Client: The target is isoprenylcysteine carboxyl methyltransferase, with this sequence: MKARAFTPLLVGALVTQRLLELRHARQNERLARQAGATEHGRGHYPAIVLLHAAWLAGLLLEGRQSSQPINKPALATALALQVLRYKVMNDLGVYWNTRILIWPGAKRVEKGTYRFIRHPNYWVVMAELYVVPQIVQAHKTSLVGGTLNLLLLHFIRIPAEEKALRNYDQQA

My starting design is a nanobody: EVQLVESGGGLVQTGDSLRLSCAASGSDVSDDPMAWFRQAPGKQRELVARVARFFGPGYADFAKVRFTISRDTAKQTVYLQMSSLRPEDTAVYYCAVATDEEVYWGQGTQVTVSS

Predicted complex (target, then binder):
């Protein structure tokens, strides 16, 4: 199958997946707030949404221009990442969300190594942003979108989450 | 609207097991996550466990080993199996469902664990 023929199917599936995940995240947020969790770092959340929307748009536009066949190794890798993604979501359970939520008793949330352990979903999403566009030969979308997400994660999202945890610990 | 009815609470001794049930009625909630919360006197309500349609159950740290949440979708009922109960588990246990619009609550069932 040529990349341009597969691209609309791929984008449609991704949009559907993202909408279902957002629904799930909102439901988790409602439960978390009922347990006293508070949201932090709201200011950069729109930038994350816009980045992912632009990435999807780039995927659609660039993938539809390719007459090459789909990249089957990239498809297999993307499917493996989907399995890992849902395993990570299940392992996080009640704590999984697209927003930064600080739960009561966060003093058990240890600084340092546990930040990386509690962020396995960020790393899976980063890998998906690099791998998924390669299925349809969208190499520019892969490089630009993945690199921008890495920079946003490293310089903005993770520091905001760390700051929220430090502030909560000081109030204990 | 959604109505939730908890049952199965009571007075038990340390080390005992107890199974709570929560039946949902009024609307189809099979796609919505359901959860158990508890509130001890003078403490904040805390999440115990959650179950969702497409994801495995999630537990608070204190519940991971001793408690099991499950759901019978056909009966619209969620269960909380509590084992090795301790006096600190004494609380009112509430069932909740998080729909797309709001969270619905049951009236709660008292669980008391004596020494």

Where does it sit?

Consultant: On a mostly helical site. One target helix presents R23, Q27, R30, L31 and Q34, while another presents Y86, M89 and N90, followed by a loop carrying G93, V94 and Y95. Numbering is sequential along each chain, with no antibody scheme. The structures and binding changes alike are computed predictions, not measurements.

Client: What happens in the first trial, with binder swaps D100→E and E102→S?

Consultant: The predicted effect is negative. In CDR3, D100 forms a salt bridge with target R23 and hydrogen bonds with Q27 and R30, whereas E102 only grazes R30. The variant cannot be placed reliably, so its contacts are unknown.

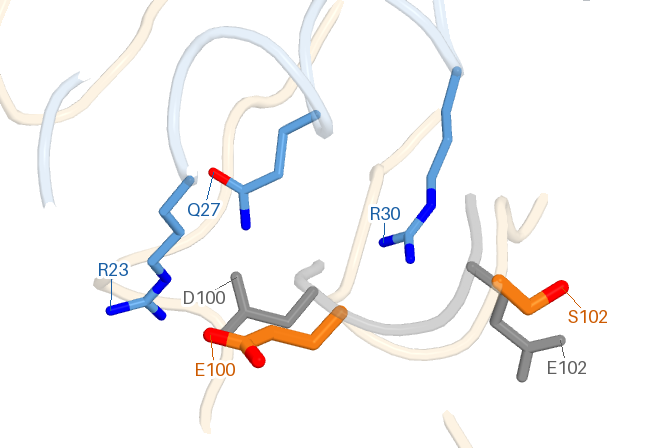
D100→E and E102→S, with old side chains in gray, new ones in orange, and target R23, Q27 and R30 in blue. The close-ups each come from a single predicted structure, whose polar contacts are dashed; a bond that most other predictions lack is treated as absent in the text.

Client: How about F55→Y with G56→R?

Consultant: The calculation disfavors them. In CDR2, F55 rests against target H24, Y86, M89 and N90, and the G56 backbone hydrogen-bonds to N90. Arginine might crowd that close approach, but no dependable pose emerges to show it.

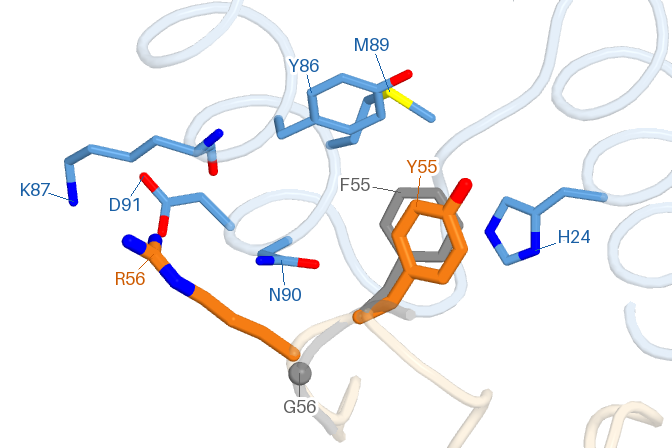
F55→Y and G56→R, laid onto the earlier pose, near target H24, Y86, M89 and N90.

Client: And D100→E alone?

Consultant: It is predicted to be harmful. Glutamate keeps the charge but adds a methylene. Its placement is uncertain, though I infer that aspartate's shorter reach better suits target R23 and Q27.

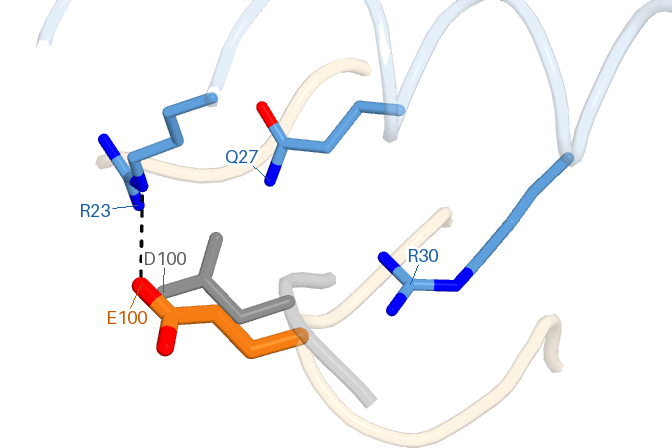
D100→E beside target R23, Q27 and R30.

Client: What about T99→H with E102→D?

Consultant: This CDR3 pair is predicted to be deleterious. The T99 backbone hydrogen-bonds to target R30, and replacing a branched side chain with a ring could shift that backbone. With no trustworthy pose, and E102 shortened too, the cause stays open.

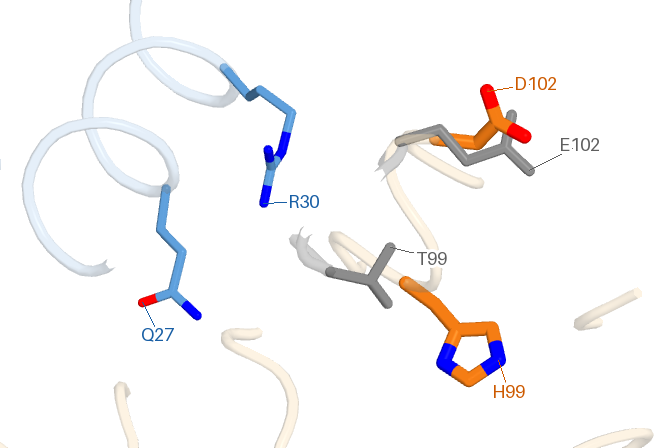
T99→H and E102→D near target Q27 and R30.

Client: What does V103→I do?

Consultant: It is predicted to be neutral, so it is not kept. Both side chains at this CDR3 position lie against target R30 and Q34, and the extra carbon finds no new partner. Elsewhere, binder D32 loses its hydrogen bond to target Q27, and binder D100 its packing against R23.

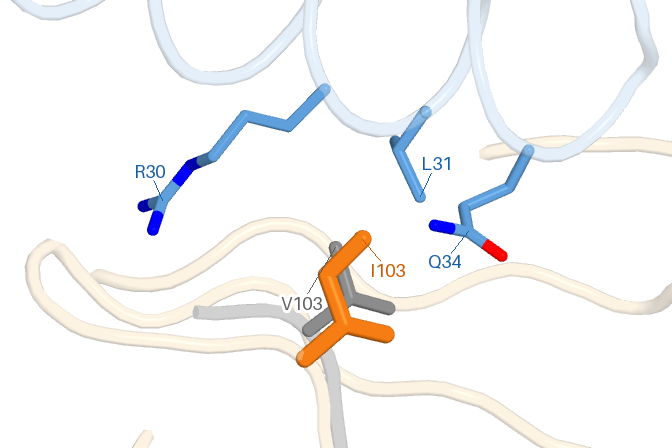
V103→I beside target R30, L31 and Q34.

Client: And R50→Y with F55→L?

Consultant: Together they are predicted to be harmless, with no gain. In CDR2, tyrosine gives up R50's hydrogen bonds to target N28 and G93 but lies against G93 and V94, while leucine keeps F55's partners. Framework W105 gains a hydrogen bond to target Q34, which may compensate.

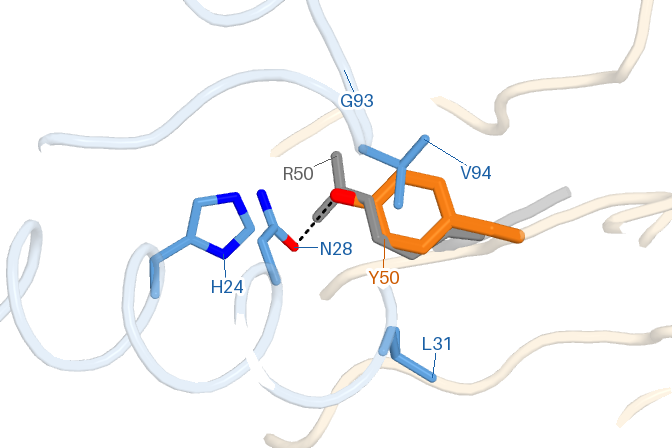
R50→Y near target N28, L31, G93 and V94.

Client: How do D32→E and P33→W fare?

Consultant: Their predicted effect is negative, leaving the start as the best design so far. In CDR1, D32 makes a salt bridge to target R23, and both D32 and P33 contact Q27. Larger residues may not fit beside this helix, though the variant's position is unresolved.

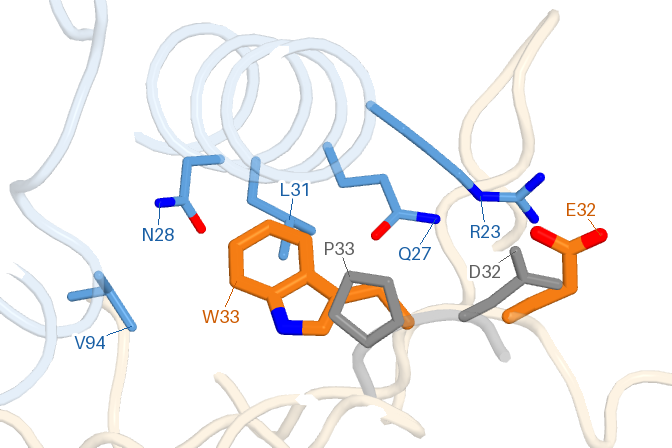
D32→E and P33→W near target R23, Q27, N28 and L31.

Client: What about F55→Y with G58→W?

Consultant: The calculation strongly favors this pair, which gives the best design so far. Y55 retains the phenylalanine's partners. G58, also in CDR2, hardly reaches the target loop, whereas tryptophan spreads over G93, V94 and Y95. Covering that surface with a broad ring plausibly explains the gain, although this trial does not separate the swaps.

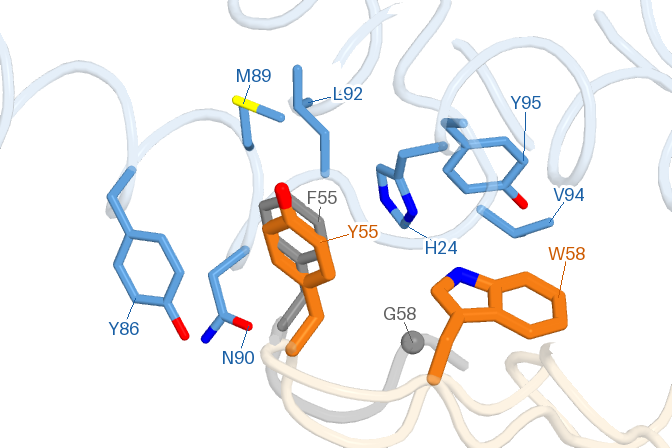
F55→Y and G58→W with target H24, Y86, M89, N90, V94 and Y95.

Client: Building on that, F54→V with E101→L?

Consultant: The predicted effect is strongly negative. In CDR2, the F54 backbone hydrogen-bonds to target Y86, but valine holds no steady contact. In CDR3, L101 gains a backbone hydrogen bond to target R30, which E101 only brushes. Losing the Y86 bond, or an acid near arginine, may outweigh that.

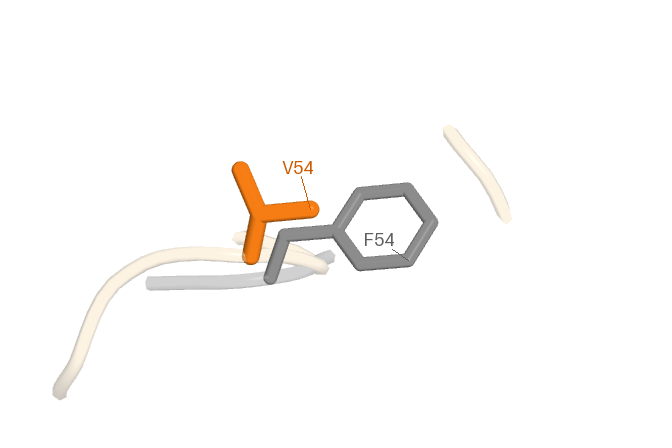
F54→V, with no target residue close enough to be drawn.

Client: And D32→R with G56→P?

Consultant: They are predicted to be very harmful. No reliable pose results, but chemistry suggests two reasons. Arginine puts a positive charge where D32 pairs with target R23, and proline constrains the backbone that bonds to target N90 while removing its amide hydrogen.

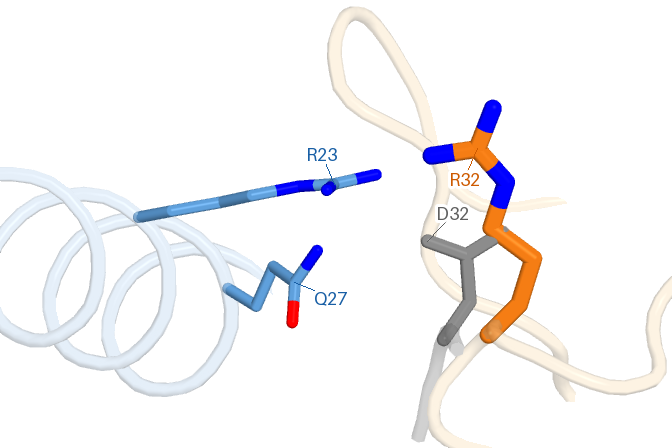
D32→R beside target R23 and Q27.

Client: What comes of E101→D with V103→I?

Consultant: The pair is predicted to be beneficial, and both swaps carry forward. D101 turns a glancing contact with target R30 into a backbone hydrogen bond, while I103 keeps target Q34 but leaves R30. Since V103→I alone is neutral in the starting design, D101 or the combination may be responsible.

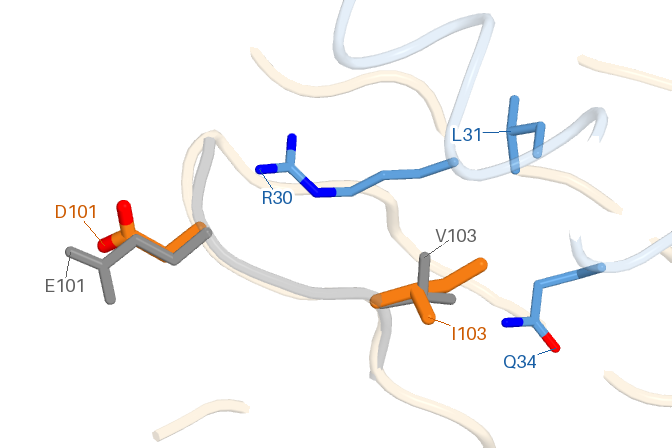
E101→D and V103→I near target R30, L31 and Q34.

Client: How about Y55→F with A98→G?

Consultant: These are heavily disfavored by the calculation. Binder Y55, against target H24, Y86, M89 and N90, loses its hydroxyl. In CDR3, A98 loses the methyl group that meets target L31, and glycine may also loosen the loop. The new contacts are uncertain, and either swap could be at fault.

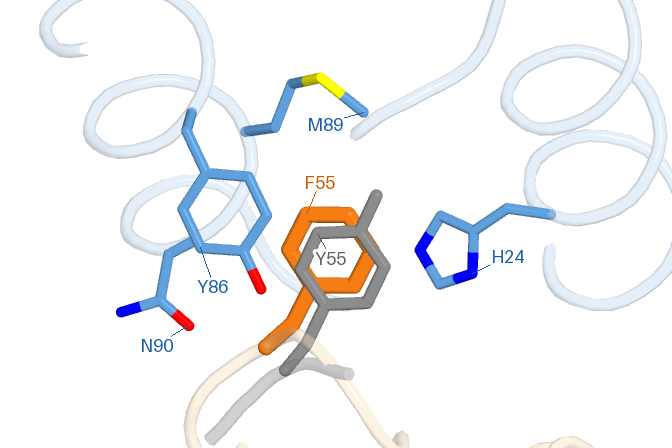
Y55→F among target H24, Y86, M89 and N90.

Client: And F54→G with A98→E?

Consultant: That trial is predicted to be highly deleterious. Glycine could unsettle the backbone that bonds to target Y86, while glutamate brings bulk and charge toward the nonpolar target L31. Both are inferences, since the variant has no convincing placement.

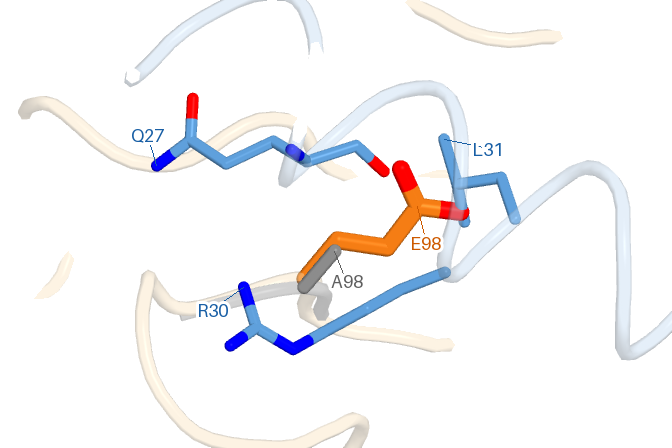
A98→E, laid onto the earlier pose, near target Q27, R30 and L31.

Client: What about binder A35→F with D100→G?

Consultant: The predicted effect is large and negative. Binder A35, in CDR1, also touches target L31, where a phenyl ring may lack room. Glycine removes the carboxylate that engages target R23 and Q27. The pose is too uncertain to say which matters more.

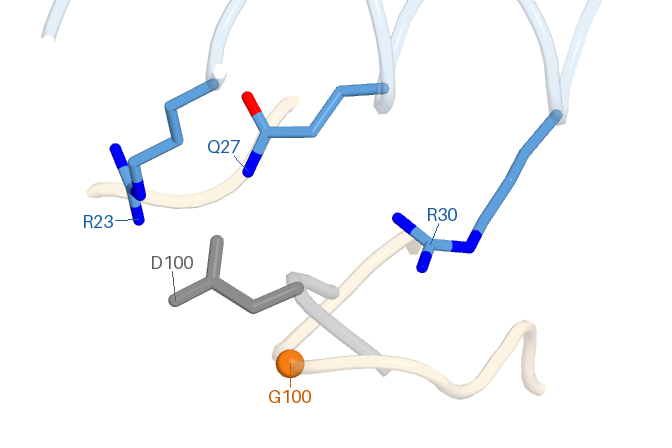
D100→G, laid onto the earlier pose, near target R23, Q27 and R30.

Client: What does W58→L do?

Consultant: It is predicted to be harmful. Leucine touches target W103 instead of G93, V94 and Y95. Other contacts shift too, with binder F54 losing its bond to target Y86. This single swap suggests that the loop suits a broad aromatic face better than a smaller aliphatic one.

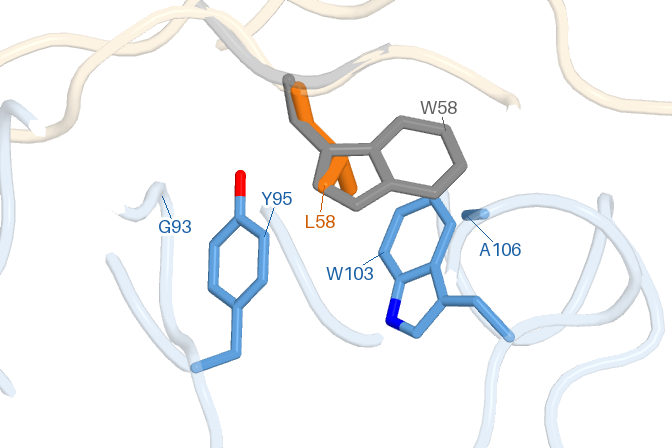
W58→L, with the old binder laid onto the new pose, near target G93, Y95, W103 and A106.

Client: And T99→H by itself?

Consultant: The calculation strongly disfavors it. T99 bonds to target R30 through its backbone, yet its side chain evidently matters. Threonine may help shape CDR3, but without a credible pose for histidine, the contacts do not explain the loss.

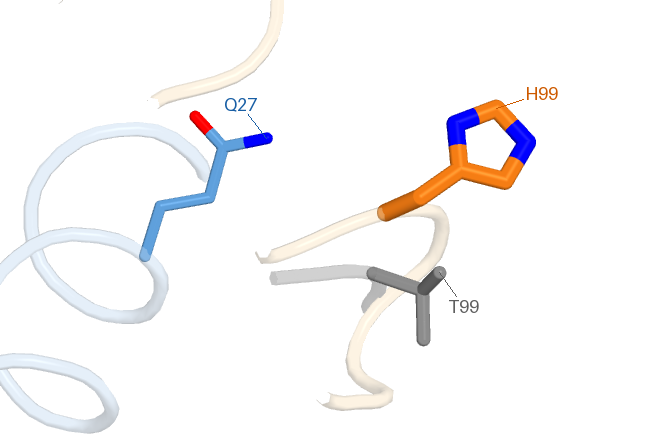
T99→H beside target Q27.

Client: How does P33→S fare?

Consultant: It is predicted to be helpful and joins the best design so far. Proline simply rests against target Q27, whereas serine adds hydrogen bonds through both side chain and backbone. Binder D31 also gains a backbone bond to Q27, as D32 loses its bond there. A hydroxyl and a freed backbone amide probably suit glutamine's polar end.

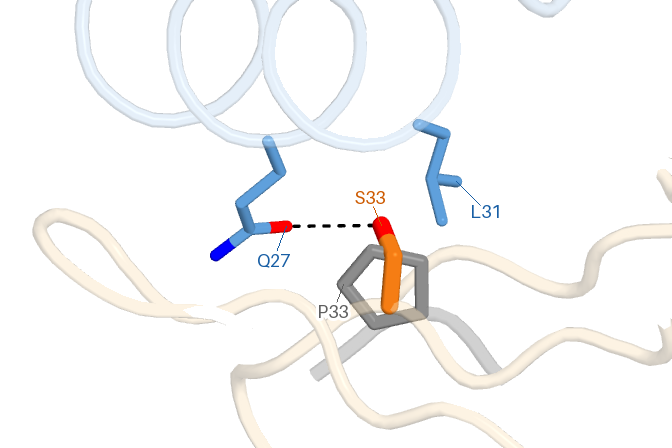
P33→S beside target Q27 and L31.

Client: And D31→S with G56→A?

Consultant: The pair is predicted to be neutral and is not kept. In CDR1, serine loses D31's salt bridge to target R23 but retains the backbone bond to Q27. Alanine preserves the backbone bond to target N90 and adds packing there. The changes may cancel, or each may matter little.

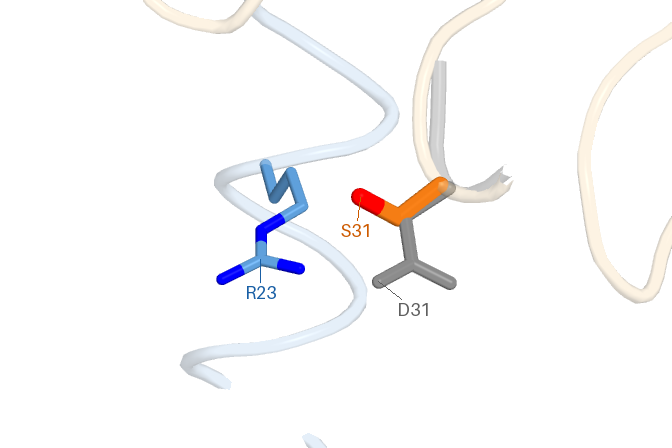
D31→S beside target R23.

Client: Which design comes out best overall?

Consultant: The one carrying P33→S, F55→Y, G58→W, E101→D and V103→I. The calculation strongly favors it over the start, and its interface is predicted with confidence.

Its sequence is: EVQLVESGGGLVQTGDSLRLSCAASGSDVSDDSMAWFRQAPGKQRELVARVARFYGPWYADFAKVRFTISRDTAKQTVYLQMSSLRPEDTAVYYCAVATDDEIYWGQGTQVTVSS

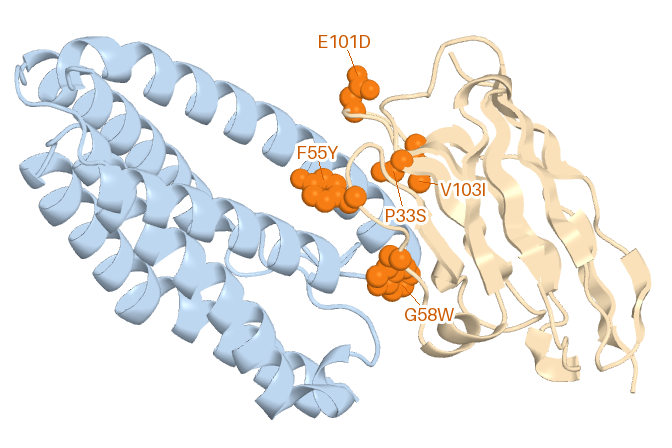
The whole final complex, with the target pale blue, the binder pale orange, and side chains that differ from the start as orange spheres.

Client: So what does this target want from a binder?

Consultant: Along target R23, Q27 and R30, the predictions favor short polar binder residues: serine at 33, threonine at 99, aspartate at 100 and, alongside I103, aspartate at 101. Target L31 is met by binder alanines 35 and 98, and target Q34 by framework F37, R45 and W105.

Across the rest of the site, they favor aromatics in CDR2: W58 over the target's G93 to Y95 loop, Y55 against target H24, Y86 and M89, and F54 with its backbone bonded to Y86. Binder position 56 seems best kept small, as glycine or alanine.

The predictions argue directly against histidine at binder position 99, glutamate at 100 and leucine at 58. On the weaker evidence of paired swaps, they also discourage bulk at 33 or 35, arginine at 32, arginine or proline at 56, and replacing F54 or A98.